Shaping a minibinder against a PGDYG protein

The target is the PGDYG protein from Roseateles asaccharophilus, and the starting design is a minibinder of 67 residues.

Target sequence: MSGPPVPLRFRARAEAGFVLSPAQYPALRRVRKRPVEVMVEPVLRPLQLQTPEGPLQLLPGDVILDDGDGRRWGMSRAQLMRRYDCLDPSGQRWRSRPLQAQALQPAQAFEVQLFLHQSALLQGQPDDWLLDYGDGSLGVVAGDVFALSYEILEESV

Starting design: MTEDDIDDLARRILIYLERRGIEPNSDAVEFSIPFTFDGGSTRRVRISLSREEIAELFRRRDEYFNR

Folding the sequences together gives this model.
């Protein structure tokens, strides 16, 4: 075949539940995100946070998380409230809630079609992990971030 | 993705369109923007929008920004 290869593509779903089946993907692993404490800074004016993939636009009401180890990233306040528990009355210290998922490392470039935006294709690189959160959604985590942030559970799926 | 994640993506797309001077009646566009997952893992999302999808995004702007 002389044309470019067709990209491997996964599709998120609206319905809750795991998207990826262990019968279809026997290499699926159960994983757990290691708990992390972060300091949280509110975004008060529009700003750009620099990332390896380019500047990320943050809006007033968003937050910046800082893990104390040189990593900073942004999210909406709704995402913060859903994924973290506030540890103090000042609202500055937060701890991640437990997260378990199924994960697959496709070992090739891939795309994830985000459900409600069929025209939106999340790009995965060969070393990336595809995460299936069990709520219909899918995520992509860089291999080096996965190694730092997740542990693979020994039990089979 | 949750509804909040979807609204967040829509807001980021609209900010990109506005910064590039793309108006509600513009022709179709294709571009990419960064998207960060929890823990700071950032990847690009490739966006392809038809003329009709651009108009729909602008029409629903207040919904995405008022949640």
């Amino acid at each position: 075949m002389s044309g470019p290869p067709v990209p491997l593509r996964f599709r998120a779903r609206a319905e809750a539940g795991f998207v990826l089946s262990p019968a279809q993907y026997p290499a699926l692993r159960r994983v757990r995100k290691r708990p992390v404490e972060v300091m949280v800074e509110p975004v008060l004016r529009p700003l750009q946070l620099q990332t390896p993939e380019g500047p990320l636009q943050l809006l007033p009401g968003d937050v910046i998380l800082d893990d104390g180890d040189g990593r900073r990233w942004g999210m909406s306040r709704a995402q913060l409230m859903r994924r973290y528990d506030c540890l103090d009355p000042s609202g500055q210290r937060w701890r991640s809630r437990p997260l378990q998922a199924q994960a697959l490392q496709p070992a090739q470039a891939f795309e994830v079609q985000l459900f409600l935006h069929q025209s939106a294709l999340l790009q995965g690189q060969p070393d990336d992990w595809l995460l299936d959160y069990g709520d219909g959604s899918l995520g992509v985590v860089a291999g080096d971030v996965f190694a730092l942030s997740y542990e693979i559970l020994e039990e089979s799926v | 993705m949750t509804e909040d994640d979807i609204d967040d993506l829509a807001r980021r797309i609209l900010i990109y369109l506005e910064r590039r001077g793309i108006e509600p009646n513009s022709d179709a566009v294709e571009f990419s923007i960064p998207f960060t997952f929890d823990g700071g893992s950032t990847r690009r999302v490739r966006i392809s929008l038809s003329r009709e999808e651009i108009a729909e995004l602008f029409r629903r702007r207040d919904e995405y920004f008022n949640r």

Every structure and every effect on binding described here is computed rather than measured.

The binder lays its second strand alongside a strand of the target, with its Arg44, Arg46 and Ser48 making backbone hydrogen bonds to the target's Gln123, Leu121 and Ser119. At the head of that strand, binder Arg43 forms salt bridges with target Glu53 and Asp128. The preceding binder loop, residues 36 to 42, rests against a surface that includes the target's Thr51, Trp73 and Val141. The binder's first helix offers aspartates to target Arg82 and Arg83, then runs past target Gln57 and Leu59.

Each step applies one or more changes to the incumbent, the best design so far, and is judged against it.

1. M1S+R46N is predicted to stabilize the complex and becomes the incumbent. At the binder's N-terminus, serine gives up methionine's contact with target Leu114. On the second strand, Asn46 keeps the backbone bond to target Leu121 and rests against Gln123, losing a salt bridge to target Glu111 but also a likely repulsion from target Arg9. Relief of that repulsion may help, though neither change is tested alone.

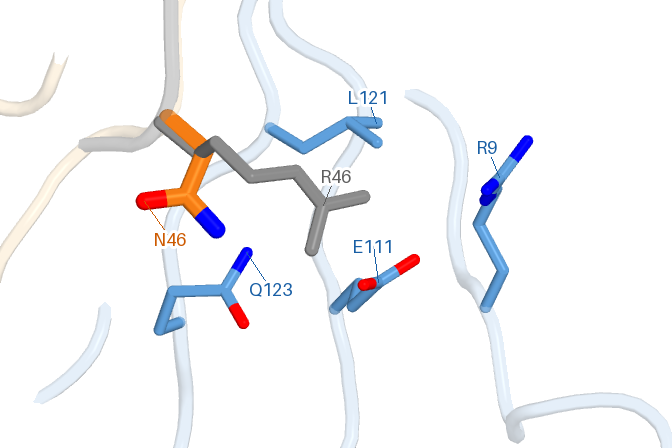
R46N near Arg9, Glu111, Leu121 and Gln123, with the old side chain in gray, the new one in orange and these target residues in blue. Only one of the repeated predictions is pictured each time, with dashes for its possible hydrogen bonds; a bond that most other predictions lack is treated as absent in the text.

2. With R19S+R43N, predicted binding is essentially unchanged, and the incumbent stays. Ser19, in the binder's first helix, still touches target Gln57 but no longer hydrogen bonds to it. Binder Asn43 loses the salt bridges to target Glu53 and Asp128, and instead meets target Leu122 and hydrogen bonds to the backbone of Val140. That new bond may make up for the lost charge pairing.

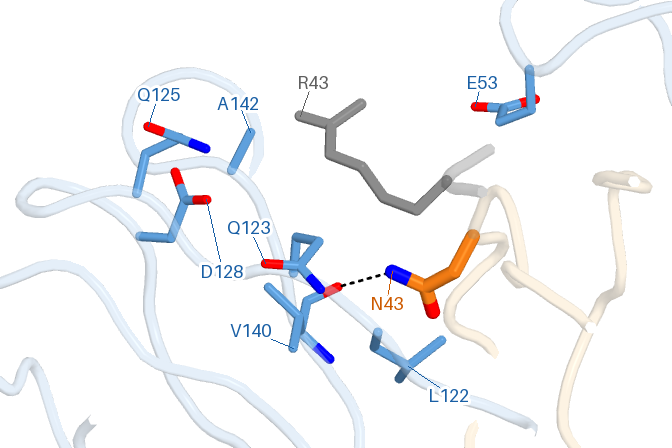
R43N among target residues Glu53, Leu122, Asp128 and Val140.

3. F37Q+T42V+N46R improves the modelled interface, and all three changes are carried forward. In the binder loop, Gln37 stays against target Leu122 and adds a hydrogen bond to the Val140 backbone, which a phenyl ring cannot make. Val42 sits against target Thr51 and Glu53, as the similarly shaped threonine did. Binder Arg46 returns, along with its salt bridge to target Glu111 and its closeness to Arg9, so a better design does not require asparagine there. The credit cannot be divided among the changes.

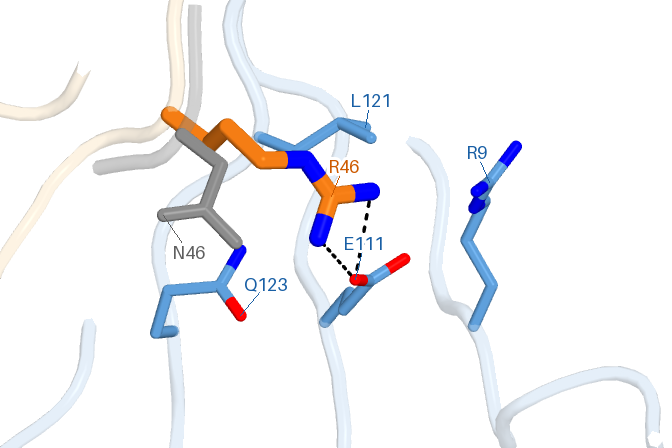
N46R beside target residues Arg9, Glu111, Leu121 and Gln123.

4. L9H+P34I+R43A is predicted to destabilize the complex severely. Binder His9 trades leucine's contact with target Phe115 for a hydrogen bond to His117, and Ile34, on the binder's first strand, spreads along target Glu53 to Leu56. Ala43 is small and neutral, so the salt bridges to the target's acidic residues disappear. That loss is a plausible cause, although the other changes may contribute.

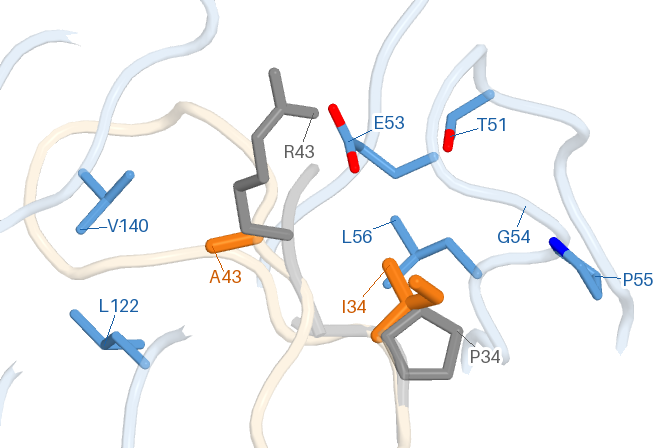
P34I and R43A with target residues Glu53, Gly54, Pro55, Leu56, Leu122 and Val140.

5. Under D4S+L9E+R44K, the modelled interface deteriorates sharply. Binder position 4 only grazes the target before and after. Glu9 lies against target Leu116, where leucine met Phe115, and a charge may be costly on such a greasy patch. Binder Lys44 preserves the strand pairing with target Gln123 but lacks arginine's hydrogen bond to the backbone of target Glu53, another possible cost.

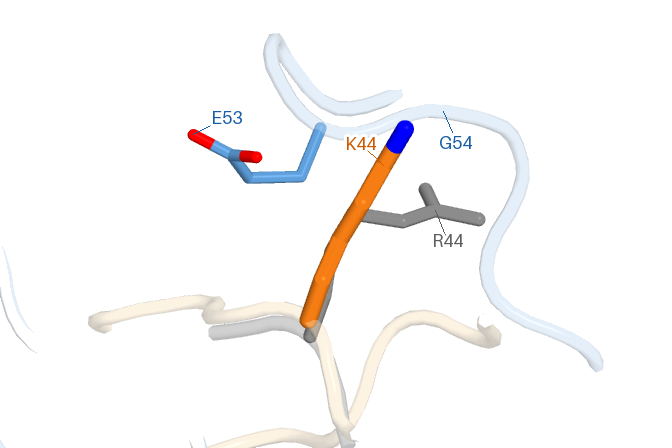
R44K next to target residues Glu53 and Gly54.

6. R12N+F35Y+D38Y reduces predicted binding. Binder Arg12 reached the target's Gln57 backbone, Leu59 and Asp62, whereas the shorter asparagine only brushes Gln57. Tyr35 gains contact with target Leu114. In the loop, Tyr38 lies against target Arg83, Leu99 and Tyr133, replacing aspartate's salt bridges to Lys33 and Arg83 and its hydrogen bond to Tyr150. The added packing apparently does not repay the lost polar contacts.

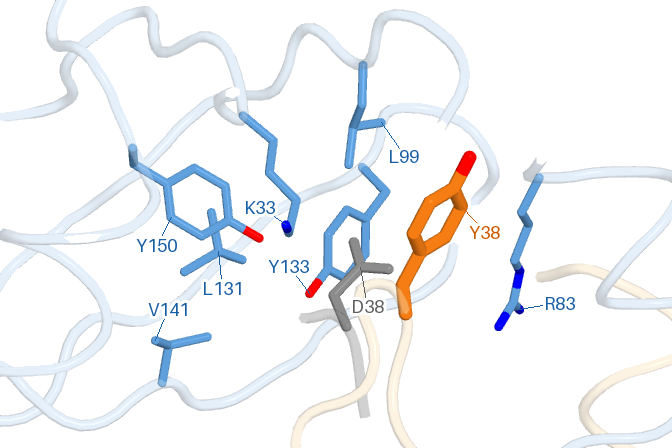
D38Y amid target residues Lys33, Arg83, Leu99, Tyr133 and Tyr150.

7. R43E, on its own, greatly reduces predicted binding. The binder's arginine paired with target Glu53 and Asp128 and lay against Gln125 and Ala142, while glutamate makes only glancing contacts. Here the effect belongs to a single position, and the likely reason is that a negative side chain is unwelcome among the target's carboxylates.

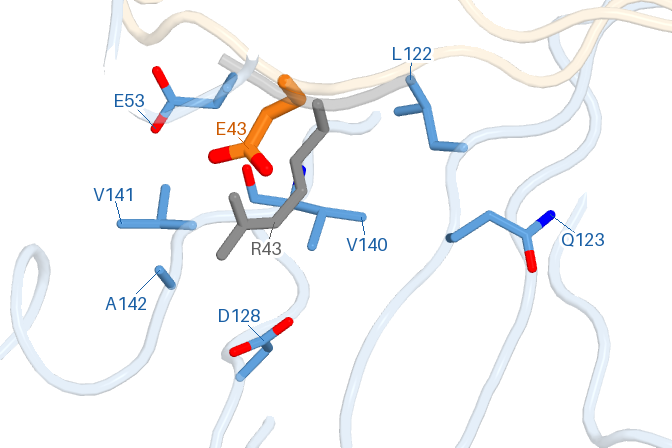
R43E with target residues Glu53, Leu122, Asp128 and Ala142.

8. R11D+V42S is predicted to destabilize the complex by a large margin. Binder position 11 stays at the fringe of target Leu59, although its charge is reversed. Ser42 hydrogen bonds to target Thr51 but gives up valine's packing against Thr51 and Glu53, and binder Gln37 slips off target Leu122. The loop may need a branched side chain at 42, but this pair of changes cannot establish that.

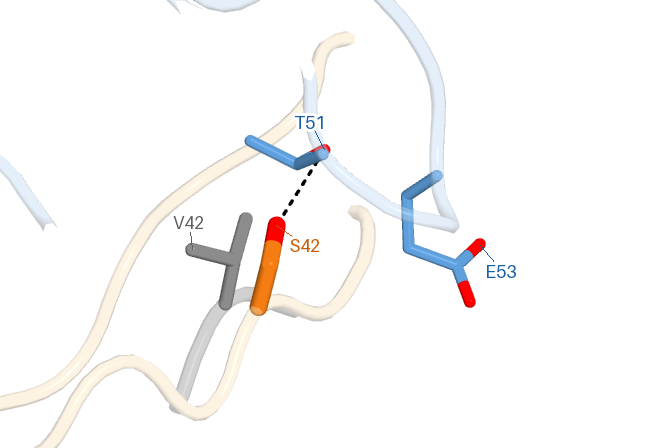
V42S beside target residues Thr51 and Glu53.

9. S48H leaves predicted binding about the same and is not kept. Histidine makes the same backbone hydrogen bonding to target Ser119 that serine did. This end of the binder's strand seems to hold on through its main chain, leaving the side chain little to add.

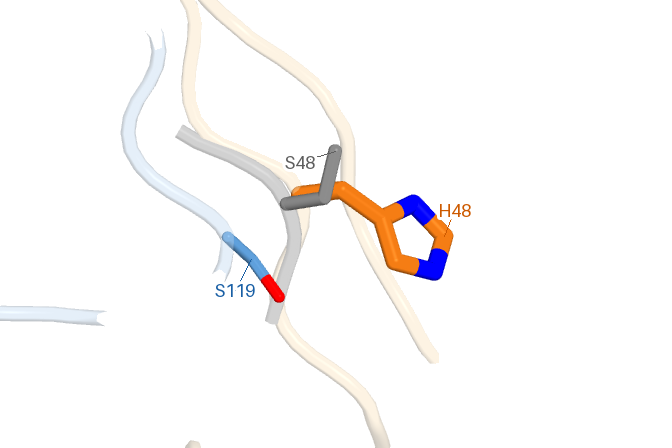
S48H opposite target residue Ser119.

10. With I6Q+D8A+S48R, the modelled interface deteriorates. In the binder's first helix, Gln6 still meets target Phe115, and Ala8 drops aspartate's faint contacts with target Ser76 and Gln79. Arg48 keeps the strand pairing, while binder Arg12 leaves target Leu59. A polar glutamine may suit an aromatic neighbour less well than isoleucine does, but these modest shifts do not clearly explain the result.

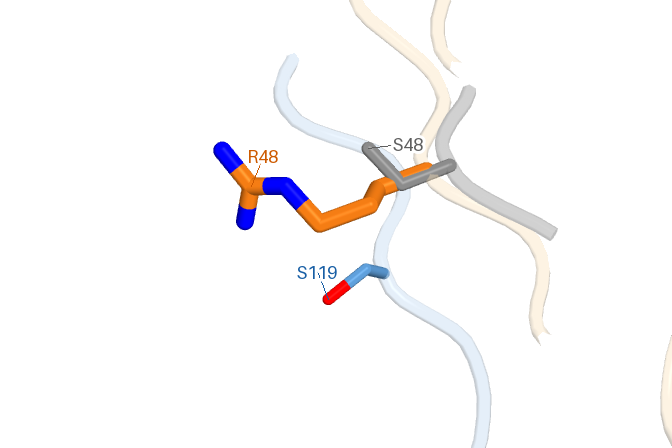
S48R opposite target residue Ser119.

11. I13H+V42K brings a steep fall in predicted binding. The binder can no longer be placed reliably on the target, so there are no new contacts to read. In the incumbent, Ile13 has no consistent contact with the target, and Val42 fits against target Thr51 and Glu53. Histidine might disturb the binder's own fold, or the long lysine might not fit at the interface.

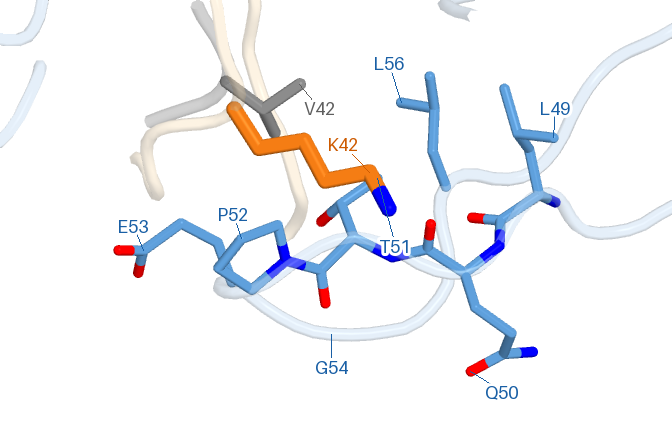
V42K superimposed on the incumbent's pose, near target residues Thr51, Pro52, Glu53 and Leu56.

12. R43F is predicted to destabilize the complex strongly. The ring finds plenty to touch, including target Leu122, Asp128, Val140, Val141 and Ala142, but it cannot form arginine's salt bridges. Nearby, binder Ser41 and Val45 lose their packing against target Val141 and Leu114, respectively. This single change suggests that filling the site is no substitute for satisfying its polar groups.

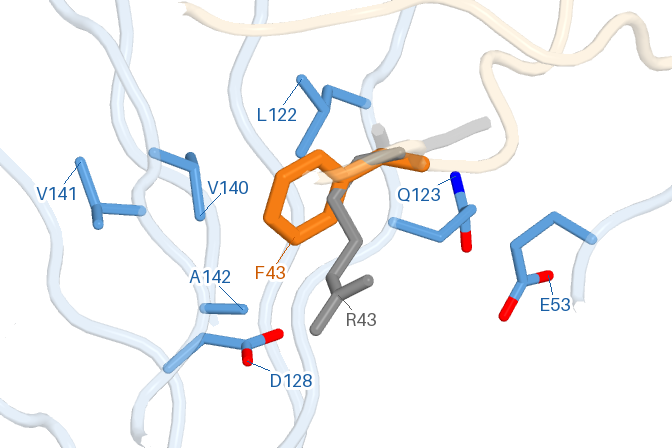
R43F among target residues Glu53, Leu122, Asp128, Val140, Val141 and Ala142.

13. After R12Y, predicted binding is effectively unchanged, so the incumbent stands. The binder's tyrosine keeps the contact with target Leu59 and replaces the salt bridge to Asp62 with a hydrogen bond, though the bond to the target's Gln57 backbone goes. A long side chain with a polar tip appears able to stand in for arginine on this part of the helix.

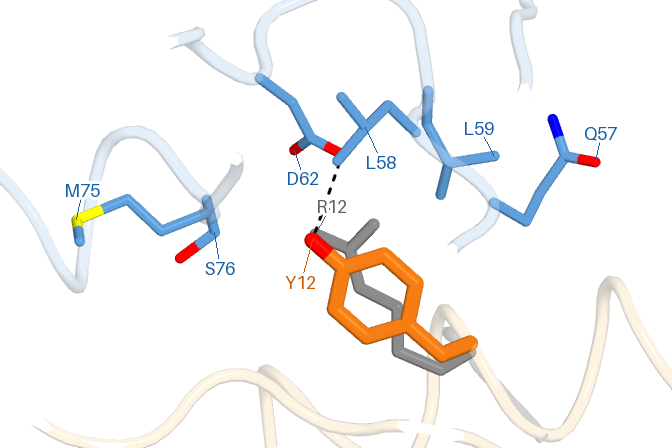
R12Y near target residues Gln57, Leu59 and Asp62.

14. I13N+R43W+R46I makes the modelled interface deteriorate badly, and the binder's position becomes too uncertain to assign contacts. The changes remove the arginines that paired with target Glu53, Asp128 and Glu111, and put a polar residue at a helix position that may support the binder's core. Any of these could be responsible.

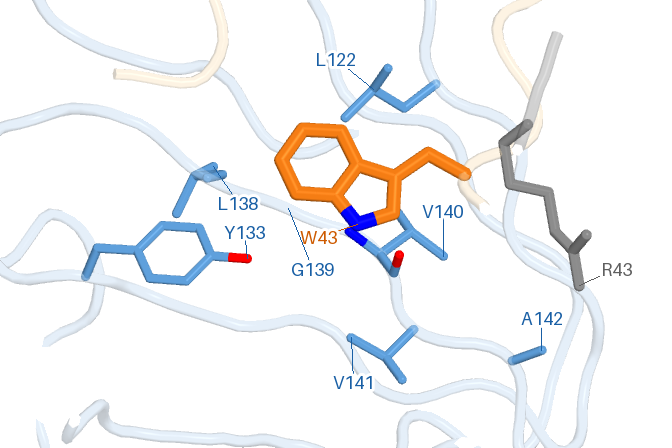
R43W with target residues Leu122, Tyr133, Leu138 and Val140.

15. Predicted binding is far weaker with R19F+R43Y, and again no trustworthy arrangement of the complex emerges. In the incumbent, binder Arg19 only skims target Gln48 and Gln57, whereas Arg43 is closely engaged. Given the result for phenylalanine in step 12, the aromatic ring at 43 is the likelier cause.

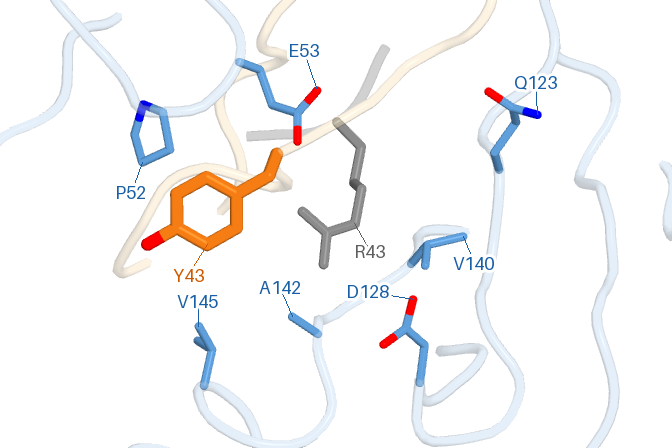
R43Y with target residues Glu53, Gln123, Asp128 and Val140.

16. G40F is predicted to stabilize the complex and gives the new incumbent. Glycine, in the binder loop, hardly reached target Arg71 and Trp73. Phenylalanine lies against both and also against target Val145, probably covering a surface well suited to an aromatic ring. Salt bridges shift elsewhere: binder Asp4 takes over target Arg82, Asp5 moves to target Arg83, and Arg12 lets go of target Asp62.

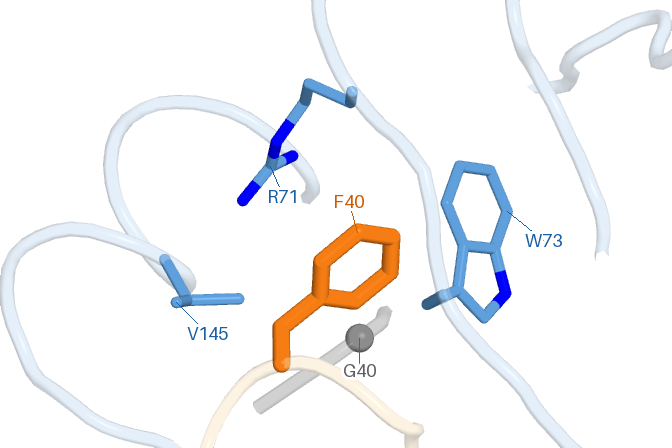
G40F beside target residues Arg71, Trp73 and Val145.

The best design is the one from step 16, which carries M1S+F37Q+G40F+T42V relative to the start. Its predicted binding is greatly improved over the starting design, and its interface is modelled with confidence.

Final design: STEDDIDDLARRILIYLERRGIEPNSDAVEFSIPFTQDGFSVRRVRISLSREEIAELFRRRDEYFNR

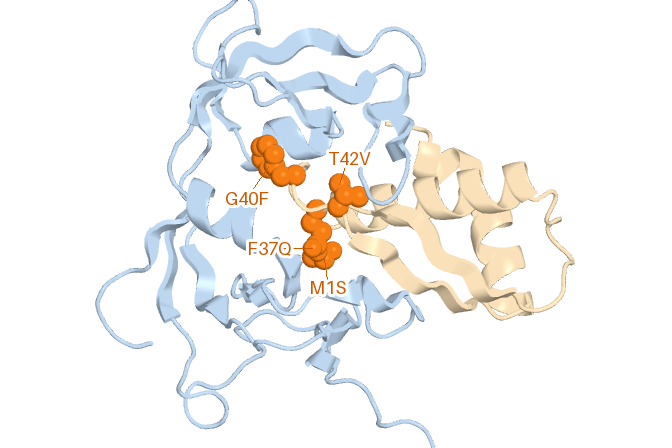
The whole final complex, with the target in pale blue, the binder in pale orange and the side chains that differ from the start as orange spheres.

So what does this target want from a binder? The predictions favor a strand that pairs with target Ser119, Leu121 and Gln123, with binder Val45 and Ile47 supplying nonpolar contact around target Ala120. At binder position 43 they favor arginine, facing target Asp128. Glutamate or phenylalanine alone is very costly there, and every combination containing alanine, tryptophan or tyrosine fares poorly too. Only asparagine, which finds a backbone hydrogen bond, is tolerated, and that is in an earlier design with a second change.

In the binder loop, the predictions favor phenylalanine at 40, against target Arg71, Trp73 and Val145, the only gain traced to a single change. Glutamine at 37, bonding to the target backbone, and a compact valine at 42 are supported as part of a group. Variants with serine or lysine at 42 do much worse, though each also carries another change.

Along the binder's first helix, the favored design keeps aspartates at 4 and 5 for target Arg82 and Arg83, and hydrophobic side chains at 6 and 9 for target Phe115. Binder position 12 accepts tyrosine and strand position 48 accepts histidine, neither with a predicted benefit. On the weaker evidence of combined changes, polar replacements for the binder's Ile6, Leu9 and Ile13 are best avoided.